Biochemist: The target is a bacterial DUF86 domain-containing protein: MPSDRTLLALLDIRDNARLAPSFIEGMSLAQFKSDRRTVYAVSRCLEIISEAARRLSPELRERHPDQPWRAIMGLGNVFRHDYDNVAEEILWRTVHASLPSLLSAIEPEIASMTPRAGPDVPGH

The starting design is a 78-residue minibinder: HVTRPAVMRLLRAHRAVERRLAAVQAAGPGPDERAEAAALKRALMPMRWTLLYMLSRLIEQDRERRWRENGGRPPRRR

Predicted complex (target, then binder):
């Protein structure tokens, strides 16, 4: 079902937008730049978010025109270690200051698509 | 086609807007300061995604160039 595809994509975005900040909780930017494993983990979260954004319905994306969907959907590999510090700096800022905006946009969409207990559900 | 100077120009612009945001926030919590801070945050948010997109394009373009220069073979290890 198309709505199932969009919901699964929204859940992927939500989960990875929550995971990425958890990986860097308590780190400084300097610590992040020197922690290649964590940089790879964060970059992978963003790549998954990009792929999931491509699976969203066009109608959903049109409801949130403040998100730069073309850029979000178009990410390939965002990290290469020989581009020292440029990728890490941008990744850091994105996790702290751009992912919360994306998460705020998609959480109501998940809520609207998730079944709720109604008045005709007995016993609970 | 994305270039390294274009990435660096946008990164410098982002840093300048961040500096303005910090200055506005340090000036106090008044309604004018809050309105300007919100506008700066709205501008910064898409810039980060655009920077990531441009960086990913630069990496892919560099990879494609290396493949062409090596006759379609992987680049050799140094």
């Amino acid at each position: 079902m198309p709505s199932d595809r969009t919901l699964l994509a929204l859940l992927d975005i939500r989960d990875n937008a929550r995971l990425a900040p958890s990986f860097i909780e308590g780190m400084s930017l300097a610590q992040f730049k020197s922690d290649r494993r964590t940089v790879y983990a964060v970059s992978r979260c963003l790549e998954i978010i990009s792929e999931a954004a491509r699976r969203l319905s066009p109608e959903l994306r049109e409801r949130h025109p403040d998100q730069p969907w073309r850029a979000i959907m178009g990410l390939g590999n965002v990290f290469r270690h020989d581009y020292d510090n440029v990728a890490e700096e941008i990744l850091w800022r994105t996790v702290h200051a751009s992912l919360p905006s994306l998460l705020s946009a998609i959480e109501p969409e998940i809520a609207s698509m998730t079944p709720r207990a109604g008045p005709d559900v007995p016993g609970h | 086609h994305v270039t390294r100077p274009a990435v660096m120009r946008l990164l410098r612009a982002h840093r300048a807007v961040e500096r303005r945001l910090a200055a506005v926030q340090a000036a106090g919590p008044g309604p004018d300061e809050r309105a300007e801070a919100a506008a700066l945050k709205r501008a910064l948010m898409p810039m980060r995604w655009t920077l990531l997109y441009m960086l990913s394009r630069l990496i892919e373009q560099d990879r494609e160039r290396r493949w062409r220069e090596n006759g379609g073979r992987p680049p050799r290890r140094r």

Where do they meet?

Structural biologist: The binder's second helix lies along a hydrophobic surface that includes target Pro68, Ile72, Leu75 and Ile90, and reaches the loop bearing target Tyr83. Its first helix faces target Glu89 and Arg93. All structures here are predicted, and every outcome is computed from them rather than measured.

Biochemist: With that design as the parent, what do His14Tyr and Asp62Asn do together?

Structural biologist: They are predicted to be tolerated, with no gain, so the parent stays. In the first helix, Tyr14 keeps histidine's contact with target Arg93 and also reaches Ile90. In the second, neutral Asn62 gives up the salt bridge to target Arg80.

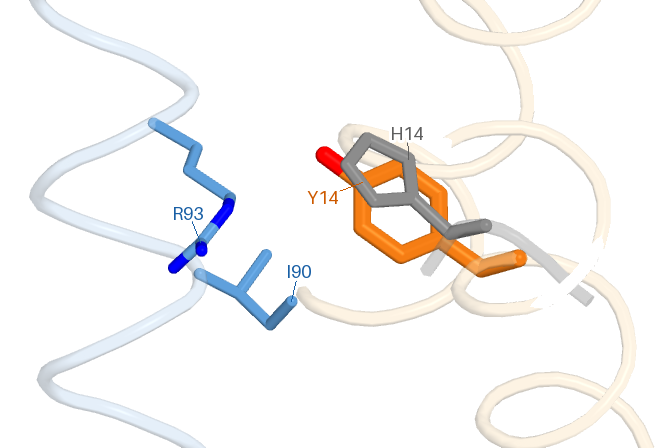
His14Tyr beside target Ile90 and Arg93, with the old side chain gray, the new one orange and target residues blue. Only one of the repeated predictions is pictured each time, with dashes for its possible hydrogen bonds; the text goes by what most predictions agree on, which may be fewer bonds.

Biochemist: And Glu18Leu with Asp62Ala?

Structural biologist: Predicted stability hardly changes. The salt bridges to target Arg93 and Arg80 both disappear, though Leu18 still rests against Arg93. Binder Leu11 gains contact with target Val86 and Ile90, which may compensate.

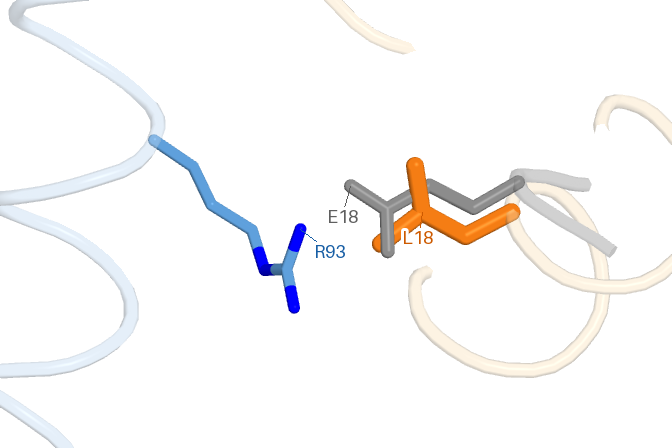
Glu18Leu beside target Arg93.

Biochemist: What about Leu52Ala, in the second helix?

Structural biologist: It is predicted to destabilize the complex strongly. Leucine fits against target Ile90, Leu91 and Thr94, whereas alanine only grazes the surface. Binder Arg48 also loses its hydrogen bonds, so the cost in this parent may reflect more than the missing bulk.

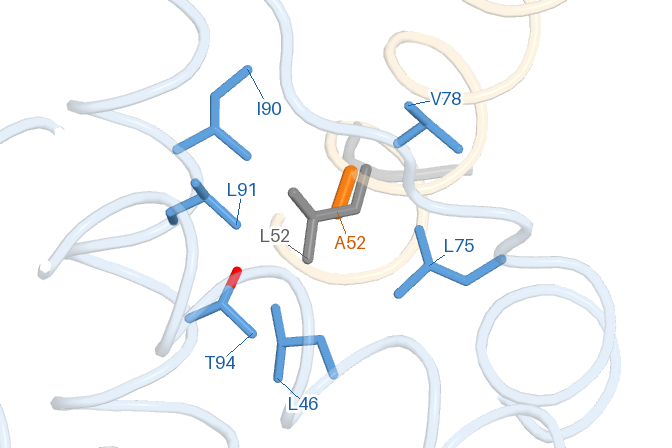
Leu52Ala among target Leu46, Leu75, Val78, Ile90, Leu91 and Thr94.

Biochemist: How do Met45Phe and Leu55Phe fare?

Structural biologist: The pair is predicted to be very damaging. Phe45 keeps methionine's neighbors but loses the backbone hydrogen bond to target Ser98, while position 55 shifts from target Tyr83 toward Val86 and Ile90. The rigid rings may seat the helix less well, but neither can be blamed alone.

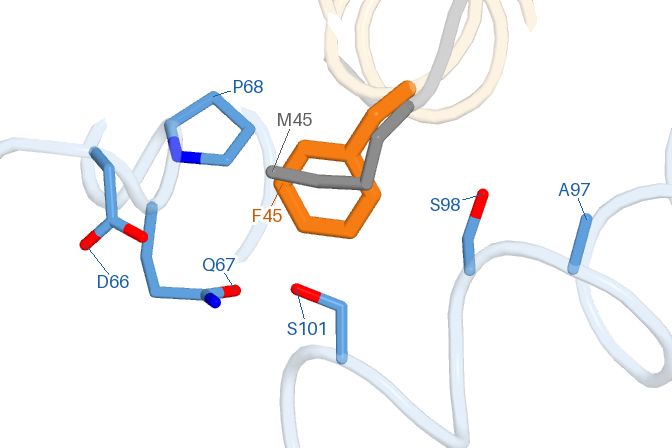
Met45Phe near target Gln67, Pro68, Ser98 and Ser101.

Biochemist: Suppose Leu11Phe accompanies Leu52Ala.

Structural biologist: That mutant is predicted to destabilize the complex. Phe11 settles against target Val86, Glu89 and Ile90, which leucine only brushes. However, Ala52 again makes little contact, and binder Arg15 loses its salt bridge to target Glu89.

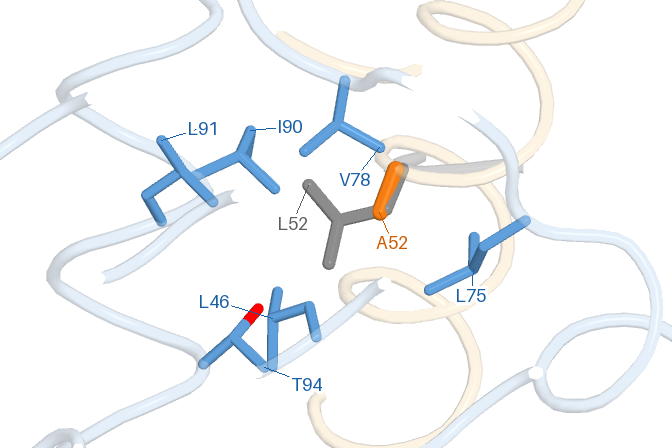
Leu52Ala with target residues including Leu75, Val78 and Ile90.

Biochemist: What does Glu18His do alone?

Structural biologist: It is predicted to be tolerated, without improvement. Histidine stays against target Arg93 and replaces the salt bridge with a hydrogen bond, suggesting that a negative charge is optional here.

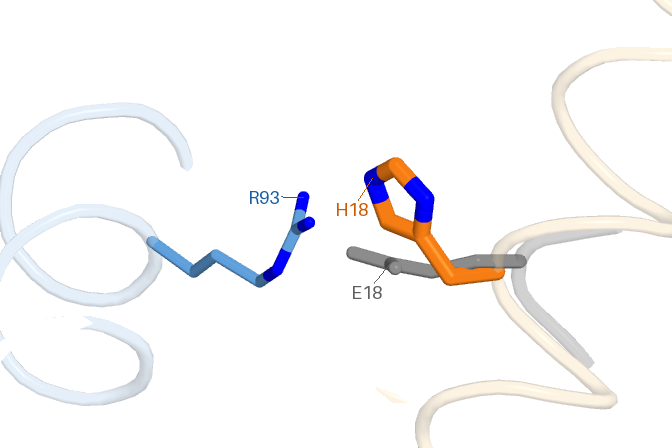
Glu18His beside target Arg93.

Biochemist: And Leu51Arg?

Structural biologist: The prediction is severe destabilization. Leucine lies against target Ile90, and a charge plausibly suits that nonpolar neighbor poorly. The mutant cannot be placed reliably on the target, so its contacts are unknown.

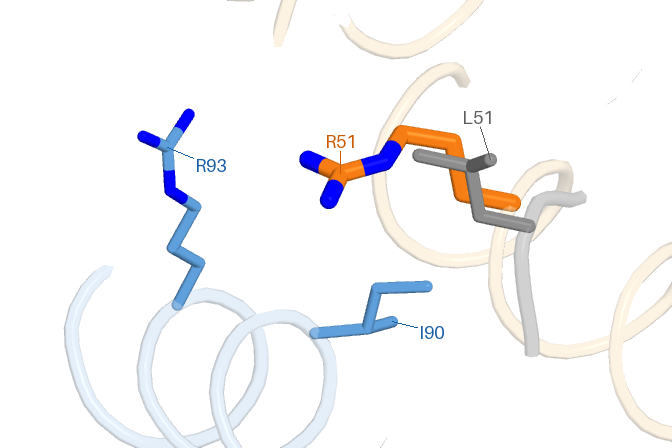
Leu51Arg with target Ile90 and Arg93.

Biochemist: What happens with Arg4Leu and Arg73Leu?

Structural biologist: Together they are predicted to stabilize the complex, and this mutant becomes the parent. In the first helix, Arg4 leans on target Tyr83, which Leu4 only skims; loop position 73 has no lasting contact either way. Elsewhere, binder Trp49 and Leu52 reach target Leu46, while Leu52 leaves target Leu91 and Thr94. That repacking may help, but the edited residues' own contacts don't explain the gain.

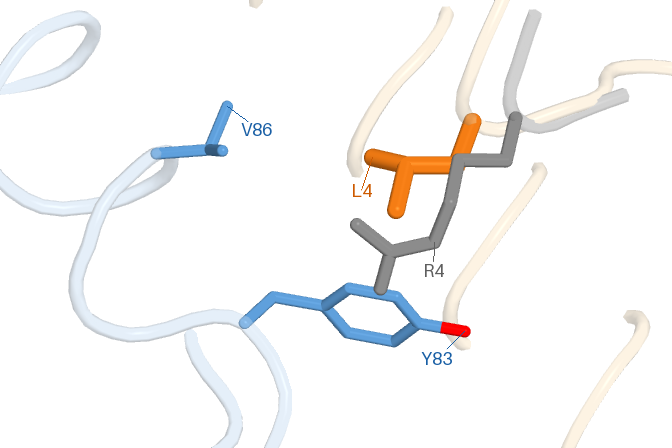
Arg4Leu near target Tyr83 and Val86.

Biochemist: On this parent, what about Leu52Ile with Ser56Pro?

Structural biologist: They are predicted to be highly damaging, leaving no dependable model of the complex. In the parent, Leu52 nestles among target Leu46, Leu75, Val78 and Ile90, and Ser56 meets target Gly76. Isoleucine branches closer to the backbone and proline can distort a helix, so either might spoil that fit.

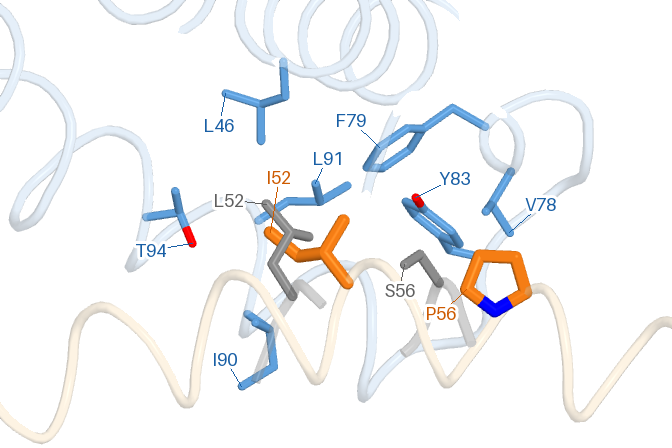
Leu52Ile and Ser56Pro with target residues including Leu46, Val78, Tyr83 and Ile90.

Biochemist: And Glu18Arg with Arg48Lys?

Structural biologist: This pair is predicted to destabilize the complex greatly, and the binder's placement becomes uncertain. Arg18 could repel target Arg93, the glutamate's salt-bridge partner. Lysine may not reproduce Arg48's hydrogen bonds to target Ser98 and the Ala97 backbone, but the two effects cannot be separated.

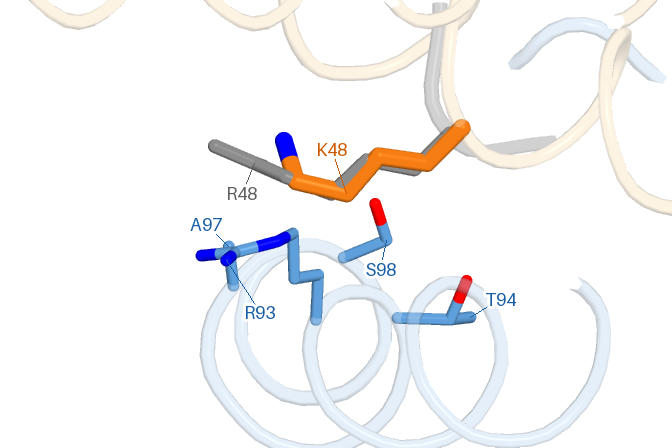
Arg48Lys with target Arg93, Thr94, Ala97 and Ser98.

Biochemist: How does Leu52Ala fare with Asp62Glu?

Structural biologist: The combination is predicted to be very damaging. Ala52 scarcely reaches leucine's hydrophobic neighbors. Asp62 hydrogen-bonds to target Tyr83 in this parent, and the longer glutamate loses that bond. Loosening both places at once may be the problem.

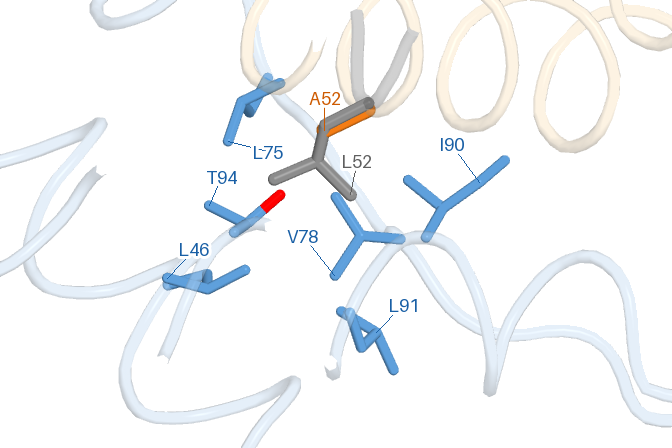
Leu52Ala facing target Leu46, Leu75, Val78 and Ile90.

Biochemist: What of Met45Lys and Arg48His?

Structural biologist: Strong destabilization is predicted. Lys45 gains a salt bridge to target Asp66 but abandons methionine's packing against Gln67, Pro68 and Ser98. His48 keeps a hydrogen bond to target Ser98 and loses the one to Ala97. The new charge pair apparently cannot offset the other changes.

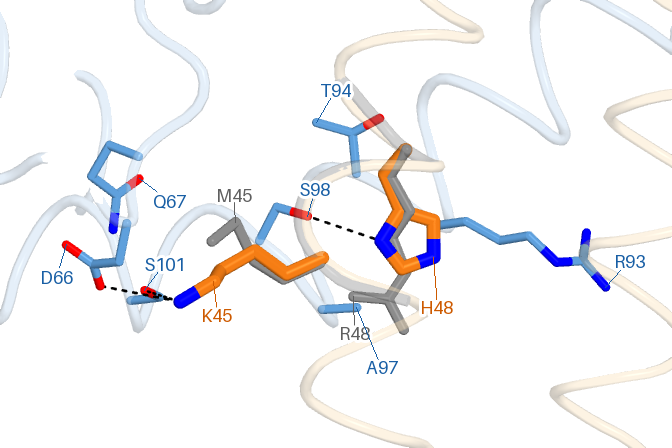
Arg48His and Met45Lys near target Asp66, Gln67, Ala97, Ser98 and Ser101.

Biochemist: And Arg48Leu with Leu51Tyr?

Structural biologist: They are predicted to be severely damaging. Leu48 touches target Ile90, Arg93 and Thr94 without arginine's hydrogen bonds, while Tyr51 keeps target Ile90 and adds Val86. These side chains may fit poorly despite making contact, though which matters more is unclear.

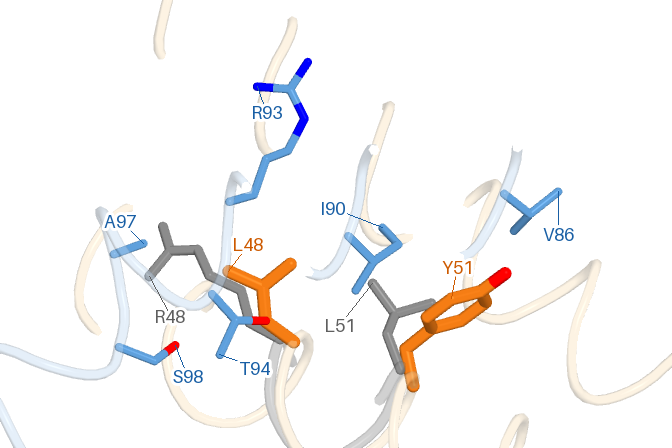
Arg48Leu and Leu51Tyr near target Val86, Ile90, Arg93 and Thr94.

Biochemist: What does Leu52Ala alone do to this parent?

Structural biologist: Here it is predicted to be tolerated, though it isn't kept. Alanine still loses leucine's packing, but binder Leu55 picks up target Val78, and binder Arg48 keeps its hydrogen bonds and adds a backbone one to target Thr94. These may compensate. The earlier damage alongside Asp62Glu therefore seems to involve that edit or the combination.

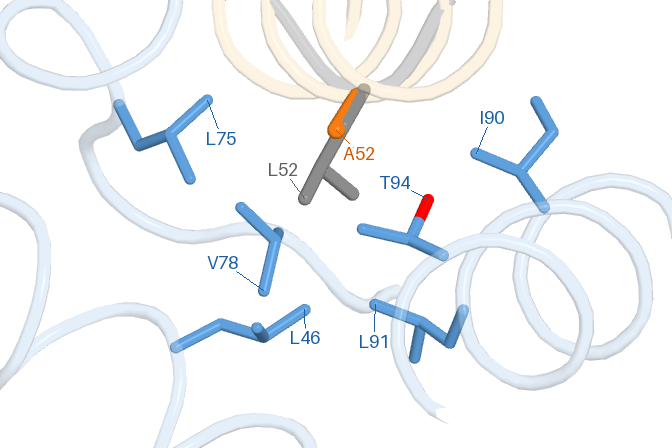
Leu52Ala amid target Leu46, Leu75, Val78, Ile90 and Thr94.

Biochemist: And Arg48Ala?

Structural biologist: It is predicted to be advantageous, and this mutant becomes the parent. Alanine gives up the hydrogen bonds to target Ala97 and Ser98, and sits against Thr94 with a backbone hydrogen bond. Binder His14 and Arg15 gain contacts with target Arg93, and binder Leu52 regains target Thr94. A small, helix-favoring residue may let the surfaces settle together better than the larger ones do.

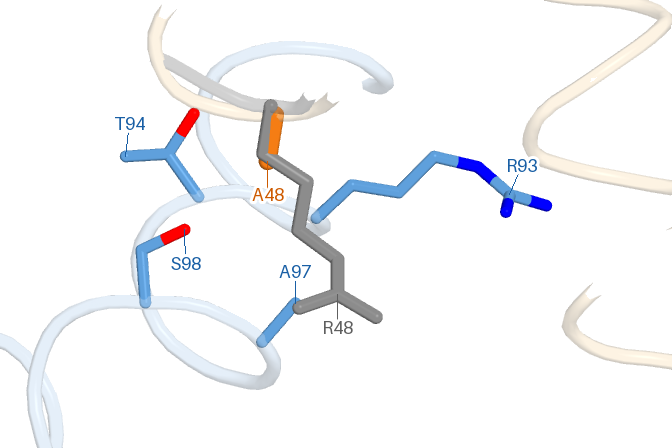
Arg48Ala with target Arg93, Thr94, Ala97 and Ser98.

Biochemist: From there, what about Ala48Leu with Tyr53Pro?

Structural biologist: They are predicted to destabilize the complex sharply. Leu48 reaches target Arg93 but loses the backbone bond to Thr94. Pro53 keeps tyrosine's contacts with target Ala71 and Gly74 and adds Leu75, yet lacks the amide hydrogen a helix uses. Either bulk or helix strain could be responsible.

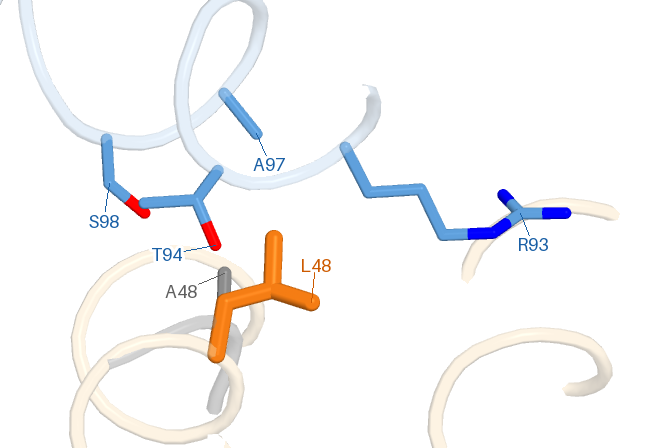
Ala48Leu with target Arg93, Thr94, Ala97 and Ser98.

Biochemist: How about Pro46Asp and Leu52Met?

Structural biologist: The pair is predicted to be tolerated, leaving the parent in place. Asp46 largely loses proline's contact with target Pro68. Flexible, nonpolar Met52 retains all of leucine's partners and adds target Leu91.

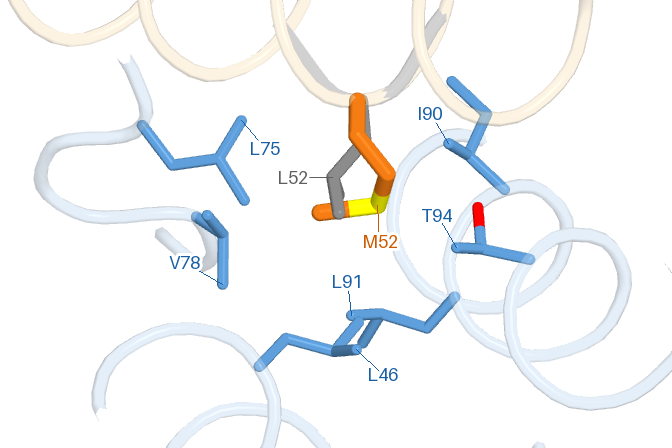
Leu52Met among target Leu46, Leu75, Val78, Ile90, Leu91 and Thr94.

Biochemist: And Arg15Glu?

Structural biologist: Predicted stability is about the same. Arginine pairs with target Glu89 while sitting near the like-charged Arg93; glutamate pairs with Arg93 while sitting near Glu89. Attraction and repulsion appear simply to trade places.

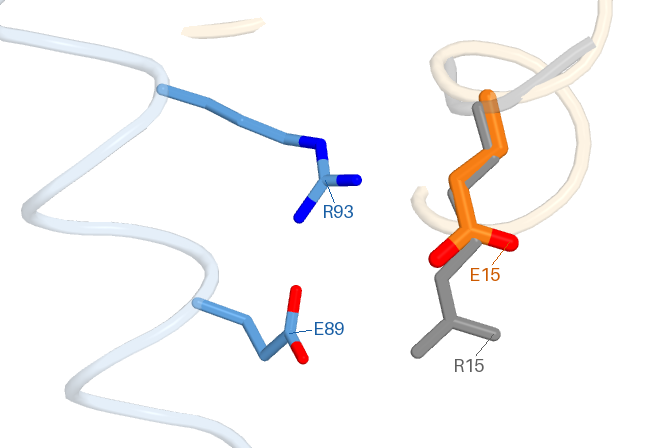
Arg15Glu with target Glu89 and Arg93.

Biochemist: Which design comes out best overall?

Structural biologist: The one carrying Arg4Leu, Arg48Ala and Arg73Leu, with a confidently modelled interface and a complex predicted to be far more stable than the starting one: HVTLPAVMRLLRAHRAVERRLAAVQAAGPGPDERAEAAALKRALMPMAWTLLYMLSRLIEQDRERRWRENGGLPPRRR

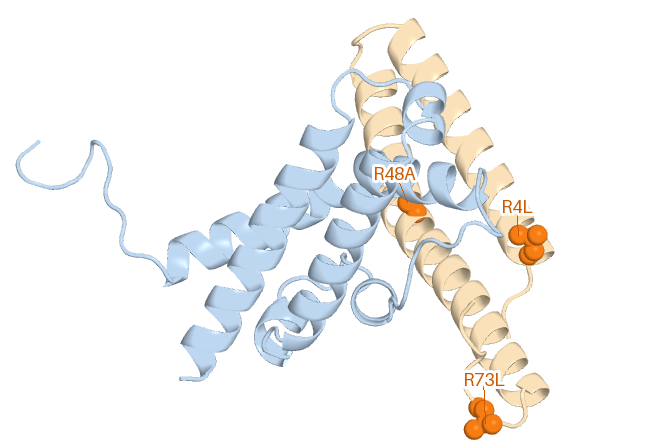
The final complex, with the target pale blue, the binder pale orange and side chains that differ from the start as orange spheres.

Biochemist: So what does this target want from a binder?

Structural biologist: The predictions favor an intact second helix with a largely nonpolar face. Binder Met45 covers target Pro68 and Ser98, Leu51 and Leu55 meet target Ile90, and Leu52 lies by target Leu75 and Val78. Methionine also appears acceptable at 52, while alanine is risky and depends on the background. Binder Trp49 and Ile59 pack extensively, although no edit tests them.

Alanine is favored at binder position 48, opposite target Thr94, and leucines at 4 and 73 are favored as a pair. Positions 14, 15 and 18, facing target Glu89 and Arg93, accept varied side chains.

The predictions argue against arginine at 51. With less certainty, because the edits come in pairs, they also disfavor proline at 53 or 56, aromatic rings at 45, 51 or 55, lysine at 45, arginine at 18 and glutamate at 62.